Design review of an antibody Fv against a DUF3303 protein

The target is a DUF3303 domain-containing protein from Methanosarcinaceae.

Target sequence: MLYMEIITWDPKDDMETAKRYAEWKPPEGYNVLGVWNDIASCRVFILSEVDNAEAYAAATLPWRDITRCETVLVMENDKFMEIAAKFGEM

Starting Fv, numbered sequentially along its heavy (H:) and light (L:) chains: VH: EVQLVQSGAEVKKPGESLKISCKGSGYTFTNYWVGWVRQMPGKGLEWMGDIYPKYNLITYSEKFKVQVTISADKSISTAYLQWSSLKASDTAMYYCARGLREKGGIPYKILEYWGQGTLVTVSS VL: DIVMTQTPLSLSVTPGQPASISCRSSQSPPSFFDPPTYHWYLQKPGQSPQLLIYKVSNRASGVPDRFSGSGSGTDFTLKISRVEAEDVGVYYCSQSSVSSATFGQGTKVEIK

A model of the two together, with the target as the first chain:
């Protein structure tokens, strides 16, 4: 399953969060595909492929002391449009 | 065994288009990044960009992002590097390479297996 | 962009002797959540490059244990404990992250 993780932290923790991420190794089944920083705010957007809930939990639980994570299920746009077109057929 | 086989050498004139290929075999093509590296005559290596074929995710080096197009055809396990209008300065050897995949990973650009190279010569 | 600077640019080594190549990355502003790691490649004469060392110190598959990598911060070293004739070529250090990769200018290693 393909997810966009929106990870937010408090400004006072900015350098600690970055330092911890530099040393972080994602668990088996959690595959990072892309990383985008919010230039103006303390958050990051991570595109990931996650095999199962256990992998997701292993990846996110260690961060609960310092970050907040919103996880959004996503799909490639052209594939979404193909699926959506079938729902429009009557 | 993992192999990356590139298309043959090209001799072109400035302004012509070109699309070179890199066919992967011996592994699940869609599950690995495929990168492109330029080596100008007598010079070092330059990373141009890469593609993750499963989701068509493409990263370009800032230097190359308006100069080339990277693409892939999953059905034939092939990645492509393409120019719409070649310049003499595009004369170089071009390598494709498969990224190293670790269990639970950050996709660092670690180029584990390399193609044989495609020599592109652009001259009047 | 990060600049990778290798020293020396050329190295002539007697067979059986050790060799050492240094690599320094520039102090570019780091992107948050895109920290780099560092690698070594060898391009033998007339061949494609091959991965030797990845993530500072891990040997790639099939790479002899006479090759080792080390370093921290911005300074990284490739060592060859005993140079053999088959080790000739150009050695490149590399930095990479999720978003980019950069190679050093290369170090040519020759026998004798």
């Amino acid at each position: 399953m393909l997810y966009m993780e929106i990870i937010t932290w408090d400004p006072k923790d900015d350098m600690e969060t970055a330092k911890r991420y530099a040393e972080w190794k994602p668990p088996e089944g959690y595959n990072v595909l892309g990383v985008w920083n919010d230039i103006a705010s303390c958050r990051v957007f991570i595109l990931s492929e996650v095999d199962n809930a256990e992998a997701y939990a292993a990846a996110t639980l260690p961060w609960r002391d310092i970050t907040r994570c919103e996880t959004v299920l996503v799909m490639e746009n052209d594939k979404f449009m193909e699926i959506a077109a079938k729902f429009g057929e009557m | 065994e993992v192999q990356l086989v590139q298309s043959g050498a090209e001799v072109k004139k400035p302004g012509e288009s070109l699309k070179i290929s890199c066919k992967g075999s011996g592994y699940t093509f869609t599950n690995y990044w495929v990168g492109w590296v330029r080596q100008m005559p007598g010079k070092g290596l330059e990373w141009m960009g890469d593609i993750y074929p499963k989701y068509n995710l493409i990263t370009y080096s800032e230097k190359f992002k308006v100069q080339v197009t990277i693409s892939a055809d999953k059905s034939i396990s092939t990645a492509y590097l393409q120019w719409s209008s070649l310049k003499a300065s595009d004369t170089a050897m071009y390598y494709c390479a498969r990224g190293l995949r670790e269990k639970g990973g950050i996709p660092y650009k670690i180029l584990e297996y390399w193609g044989q190279g495609t020599l592109v010569t652009v001259s009047s | 962009d990060i600049v990778m600077t290798q020293t020396p640019l050329s190295l002539s080594v007697t067979p059986g002797q050790p060799a050492s190549i240094s690599c320094r990355s520039s102090q570019s502003p780091p992107s948050f959540f895109d920290p780099p790691t560092y690698h070594w490649y060898l391009q033998k004469p007339g061949q494609s490059p091959q991965l030797l060392i990845y993530k500072v110190s891990n040997r790639a598959s099939g790479v002899p244990d006479r090759f080792s990598g080390s370093g921290s911060g911005t300074d990284f070293t490739l060592k060859i404990s005993r140079v053999e004739a088959e080790d000739v070529g150009v050695y490149y250090c590399s930095q990479s992250s999720v978003s980019s990769a950069t190679f050093g200018q290369g170090t040519k290693v020759e026998i004798k």

All structures and effects on binding described here are computational predictions, not laboratory measurements.

The first step is L:P35F in CDR-L1, and what it produces is essentially unaltered predicted binding. The proline rests against Y21 and A22 on a target helix, and phenylalanine keeps both while also reaching A18. The wider contact brings no evident benefit, so the starting design remains the parent, the best design so far.

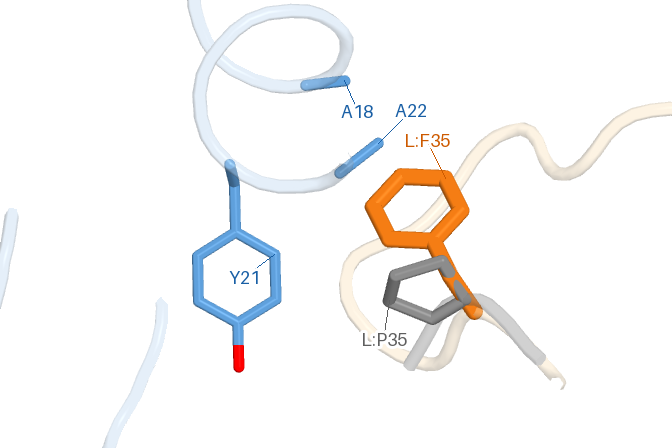
L:P35F beside target A18, Y21 and A22, with the old side chain gray, the new one orange and target residues blue. Throughout, dashed lines are the polar contacts of just the one model drawn; the discussion ignores those that don't recur across predictions.

The next step tries H:E112A/L:V98Q, and binding holds steady in the model. H:112 has no lasting target contact as either residue. In CDR-L3, glutamine preserves the valine's contacts with target G34 and V35 and adds a hydrogen bond to the V35 backbone. That bond may only repay the cost of taking the amide out of water. The parent stays.

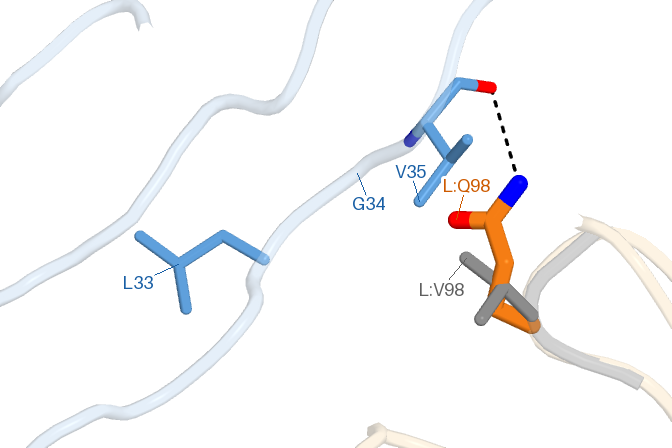
L:V98Q with target L33, G34 and V35.

The pair L:P30V/L:D34N is predicted to harm binding. In the parent, L:P30 has no steady target partner and L:D34 only grazes target Y21. The variant cannot be placed reliably, so contacts do not explain the loss, although an altered CDR-L1 shape is possible. Neither substitution is kept.

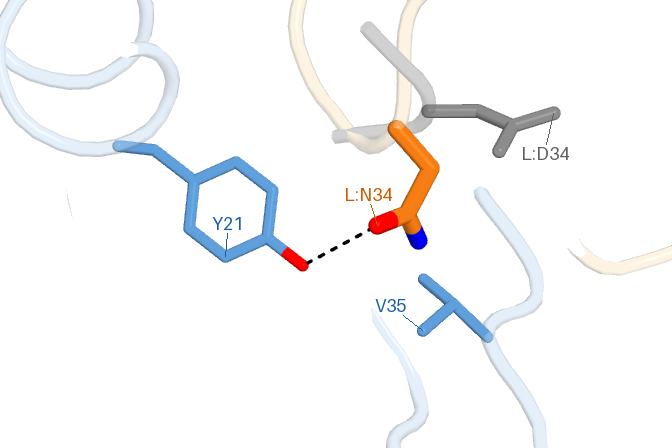
L:D34N near target Y21 and V35.

For H:L57M/L:P35W, modelled binding is weaker than the parent's. The substitutions alter separate hydrophobic contacts, H:L57 against target L33 and L47, and L:P35 against target Y21 and A22. Flexible methionine or bulky tryptophan could fit less well, but no dependable complex emerges to show it. The pair is dropped.

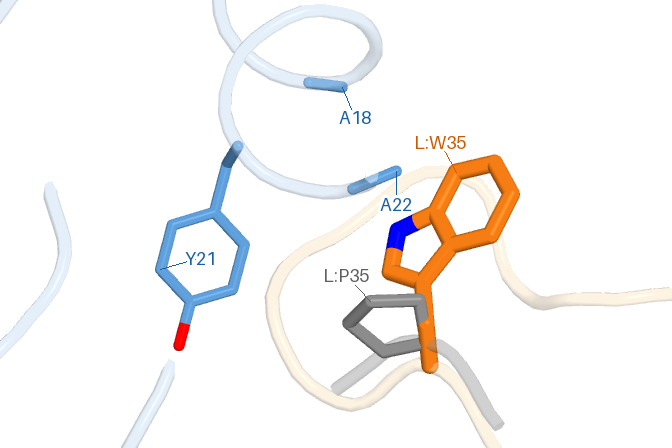
L:P35W with target A18, Y21 and A22.

The H:W33V/H:L57V variant parallels the parent in predicted binding. Valine at H:57 still reaches target L33 and L47, while valine at H:33 gives up only a glancing contact with target L33. Nearby, H:Y55 loses target L33 and its hydrogen bond to E49, and H:P107 loses target V32. However, H:Y52 picks up target E49 and L:V98 picks up V32, so the shifts may cancel. The parent is retained.

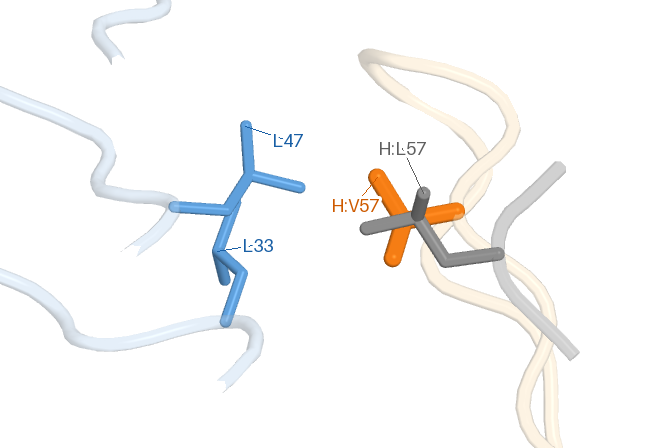
H:L57V beside target L33 and L47.

What H:Y55N/L:F33L produces is far weaker predicted binding. In the parent, H:Y55 lies against target L2, L33 and E49 and hydrogen-bonds to E49, while L:F33 nests among target W9, T17, A18, Y21 and V44. The variant has no trustworthy placement. Smaller side chains probably fail to cover what the rings cover, though the two effects cannot be separated. Both aromatics stay.

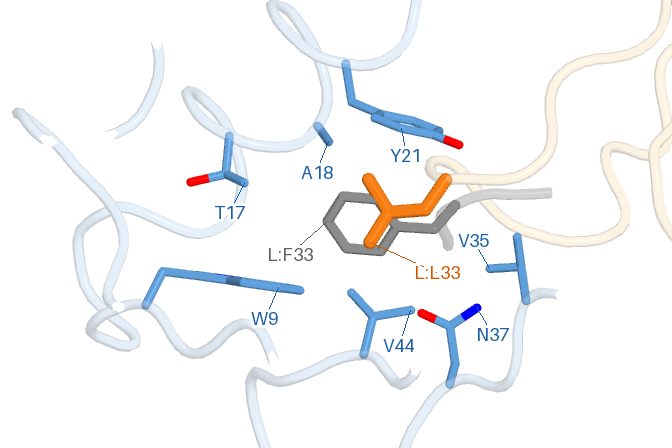
L:F33L among target W9, T17, A18, Y21, V35, N37 and V44.

With H:G99L/H:G105Y in CDR-H3, binding rises in the model. Tyrosine keeps the glycine's backbone hydrogen bond with target V32, adds another with the Y30 backbone and leans on N31. H:I106 also gains contact with target V32, while H:99 has no steady contact before or after. The loop appears to pair more fully with the target strand, and either substitution could be responsible. This variant becomes the parent.

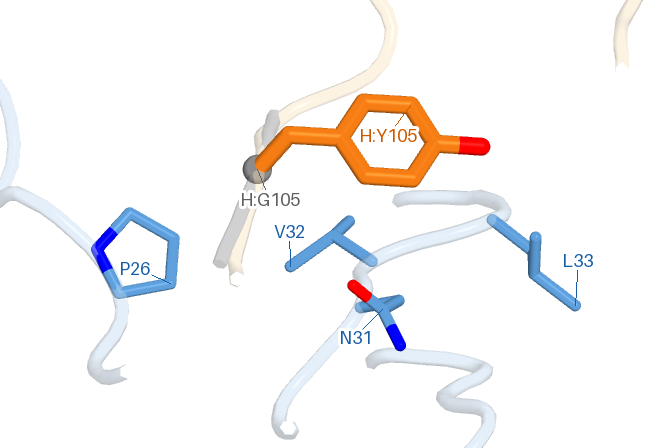
H:G105Y with target P26, N31, V32 and L33.

The single substitution H:E102L is predicted to be severely harmful. This CDR-H3 glutamate makes no persistent target contact in the parent, and the variant's placement is uncertain, so contacts offer no explanation. The charge may help maintain the loop's conformation or keep this position facing water. Glutamate is retained.

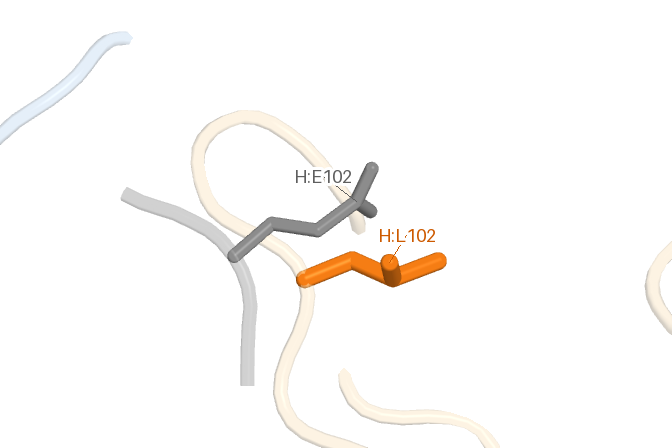
H:E102L, with no target residue close enough to draw.

For H:R101N/L:P35I, computed binding is much weaker than the parent's. There, H:R101 in CDR-H3 forms a salt bridge with target E49, which a short, neutral asparagine cannot reproduce. Isoleucine meanwhile replaces the proline facing target Y21 and A22. The lost charge is a plausible cause, but the variant yields no reliable complex and neither change is isolated. Both are discarded.

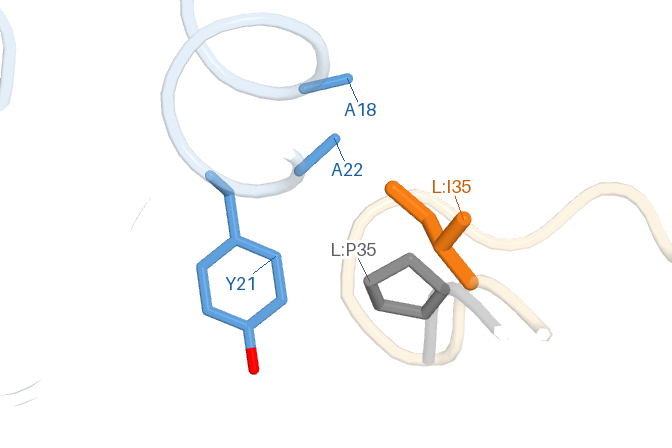
L:P35I with target A18, Y21 and A22.

The H:Y55F/L:P35A variant underperforms the parent in predicted binding. Phenylalanine keeps the tyrosine's contacts with target L2, L33, E49 and E76 but lacks the hydroxyl that bonds to E49. Alanine lets go of target Y21 and A22, and L:F33 loses target A18. The missing hydrogen bond, the looser hold on the helix or both could account for the decline. The parent stands.

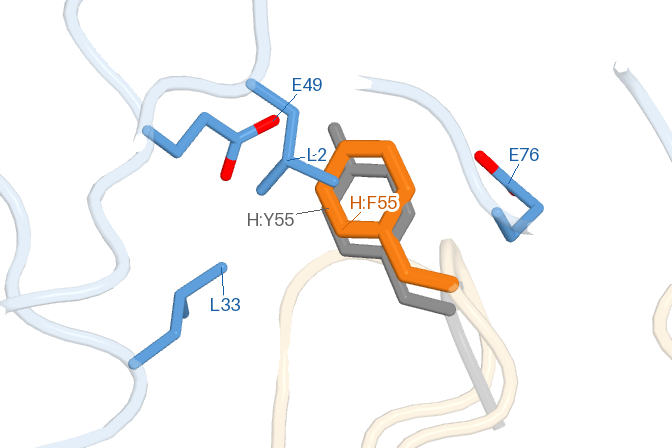
H:Y55F with target L2, L33, E49 and E76.

H:Y55H produces about the same predicted binding as the parent. Histidine stays against target L2 and E76 and hydrogen-bonds to both E49 and E76, while giving up the tyrosine's packing against L33 and E49. A ring that donates hydrogen bonds seems to suit this acidic patch, with polar contact perhaps offsetting lost surface. Tyrosine is carried forward.

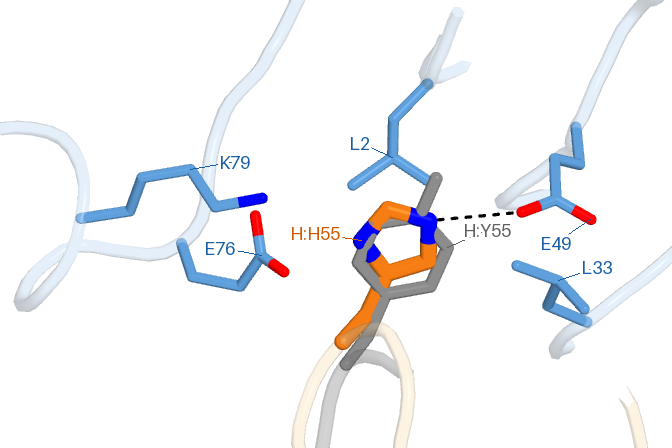
H:Y55H with target L2, L33, E49, E76 and K79.

The next step tries H:P107D/L:S31I, and modelled binding rises. H:P107 rests on target V32 and L33, whereas aspartate hydrogen-bonds to N31 and pairs its backbone with that of V32. Unlike proline, it has a backbone NH, which may suit the target strand. In CDR-L1, isoleucine reaches target M15, adding a hydrophobic contact where serine has no steady partner. H:W33 and H:Y52 gain target L33 and E49 respectively, and H:R101 replaces H:Y105 against target N31. Either substitution could drive the gain, and both enter the parent.

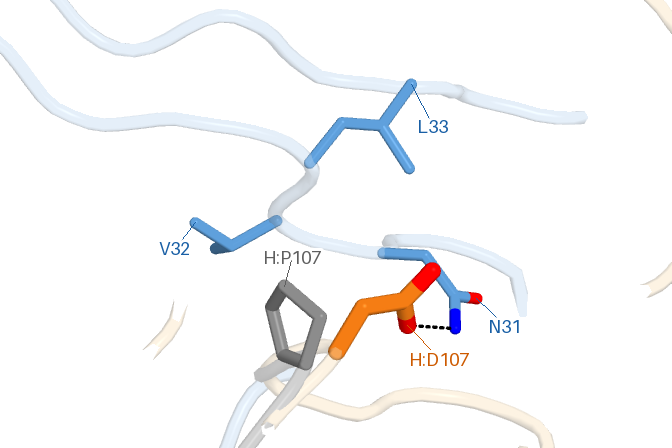
H:P107D beside target N31, V32 and L33.

In CDR-H2, H:K54T is harmful to predicted binding. Lysine forms a salt bridge with target E49, whereas threonine only brushes E76, and H:Y52 also loses target L33. This acidic surface appears to reward the reach and positive charge of lysine, which is kept.

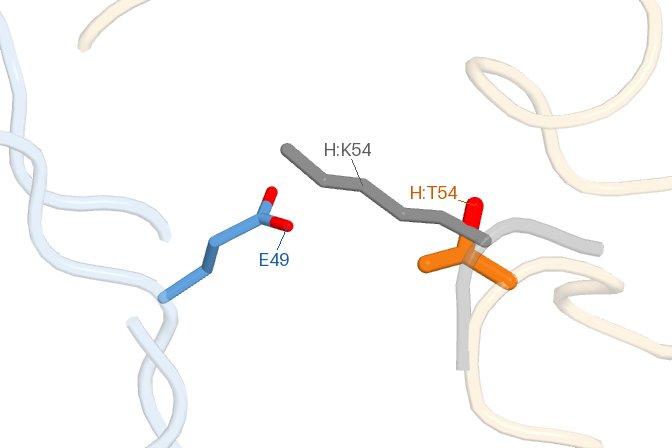
H:K54T with target E49.

For H:Y55K/L:I31V, expected binding is far weaker than the parent's. The pair removes the ring lying against target L2, E49 and E76 and shortens the side chain touching target M15. The new contacts cannot be assigned with confidence. Lysine might seem a match for the glutamates, but its charge may not replace the ring's shape, and valine could also contribute to the loss. Neither is adopted.

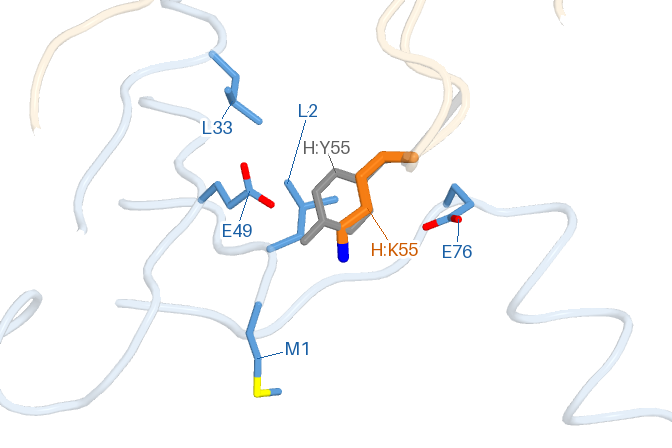
H:Y55K, laid onto the earlier design's pose, with target M1, L2, L33, E49 and E76.

The H:Y105G variant, which restores the starting residue, outperforms the parent in predicted binding. Glycine keeps the backbone hydrogen bonds with target Y30 and V32, so in this background they do not require tyrosine, whose contact with N31 is already gone. Unchanged contacts do not explain the gain, though glycine may let the loop follow the strand with less strain. This variant becomes the parent.

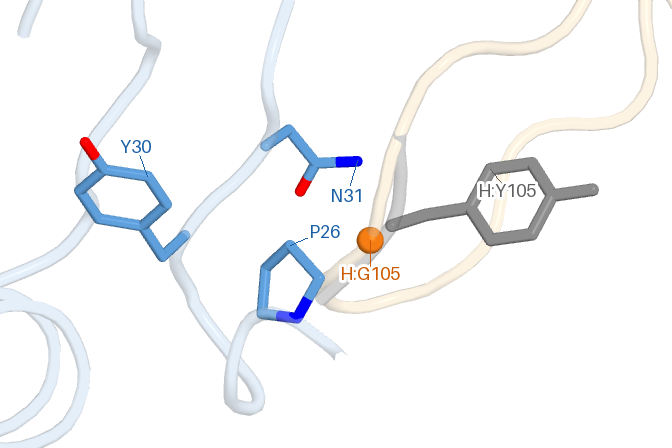
H:Y105G with target P26, Y30 and N31.

What H:Y55R/H:R101N produces is much weaker modelled binding. Arginine at H:55 still touches target L2 and forms salt bridges with E49 and E76, but no longer covers L33. Asparagine at H:101 loses the bridge to target E49 and only skims N31. H:K54 gains packing against target E49, while H:W33 loses target L33. The new charge pairs apparently cannot offset these losses, and the parent stays.

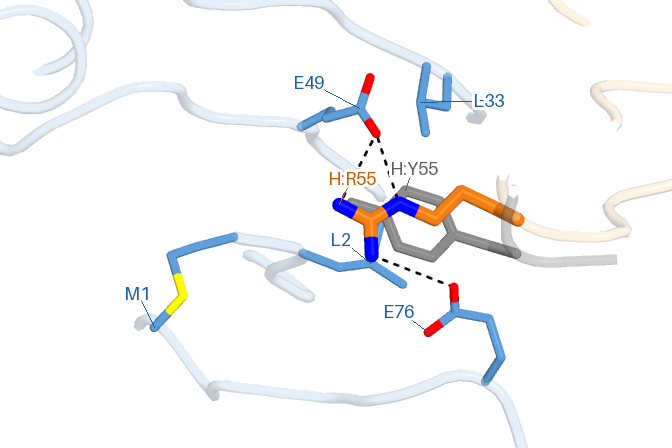
H:Y55R with target M1, L2, L33, E49 and E76.

With H:R101N/L:P35M, binding drops sharply in the model. Asparagine hydrogen-bonds to target N31 but forfeits the arginine's packing there and its salt bridge with E49. Methionine retains target A22 and loses Y21, and a backbone hydrogen bond to target N37 passes from L:F32 to L:F33. Large losses recur with H:R101N, which casts suspicion on it, though it always comes with another substitution. The pair is not kept.

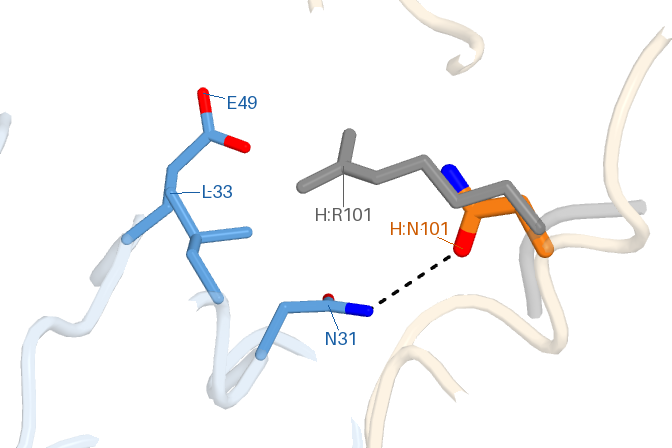
H:R101N with target N31, L33 and E49.

In CDR-L3, L:V98M is predicted to harm binding. Valine sits against target L33, G34 and V35, while methionine reaches V32 and loses G34. Length alone is an unlikely cause, since glutamine is tolerated in an earlier pair. Glutamine does keep target G34, so a close fit over that glycine may be what matters. Valine stays.

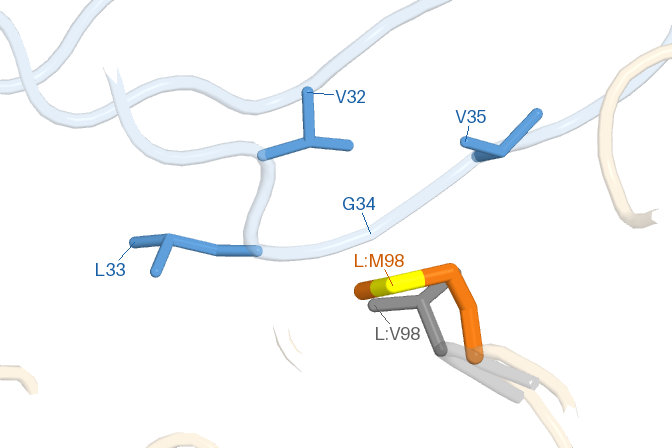
L:V98M with target V32, L33, G34 and V35.

The best design overall is H:G99L/H:P107D/L:S31I, with H:105 back at its original glycine. Its predicted binding is far better than that of the starting design, and its interface is modelled with confidence.

Final Fv: VH: EVQLVQSGAEVKKPGESLKISCKGSGYTFTNYWVGWVRQMPGKGLEWMGDIYPKYNLITYSEKFKVQVTISADKSISTAYLQWSSLKASDTAMYYCARLLREKGGIDYKILEYWGQGTLVTVSS VL: DIVMTQTPLSLSVTPGQPASISCRSSQSPPIFFDPPTYHWYLQKPGQSPQLLIYKVSNRASGVPDRFSGSGSGTDFTLKISRVEAEDVGVYYCSQSSVSSATFGQGTKVEIK

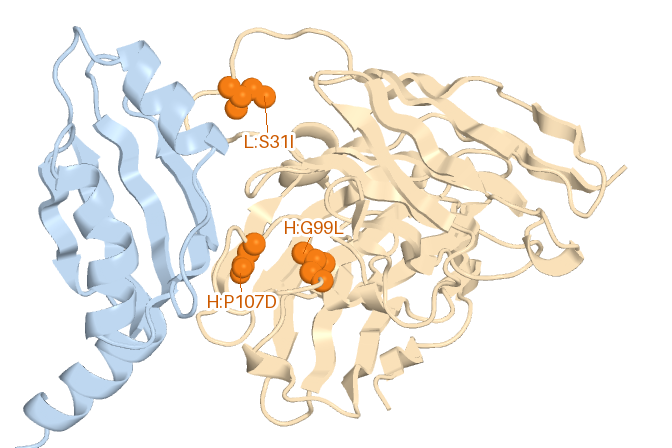
The whole final complex, with the target pale blue, the binder pale orange and side chains that differ from the start as orange spheres.

The predictions favor a binder that pairs its backbone with the target strand at Y30 to V32. H:G105 and H:D107 supply that pairing, H:D107 also bonds to target N31, and H:I106 covers target P26 and V32. Glycine is preferred to tyrosine at H:105 in the final background. H:L99, H:D107 and L:I31 each arrive as part of a pair, so their individual value is unresolved.

Around target E49 and E76, the predictions favor long, positive side chains at H:54 and probably H:101, together with a hydrogen-bonding ring, tyrosine or histidine, at H:55. H:Y52 also bonds to target E49. The neighboring target surface at L33 to V35 and L47 takes largely hydrophobic cover from H:W33, H:Y52, H:L57 and L:V98. On the helical side, L:I31 and L:F32 meet target M15, the L:F33 ring sits among target W9, A18, Y21 and V44, and L:P35 holds target Y21 and A22, a role phenylalanine fills about as well.

The predictions argue most directly against H:E102L, H:K54T and L:V98M, each of which loses on its own. Paired substitutions also counsel against removing H:R101, the ring at H:55 or the ring at L:33. Loop residues with little target contact, such as L:P30 and L:D34, should not be assumed free to change, and an added contact is not enough to expect tighter binding.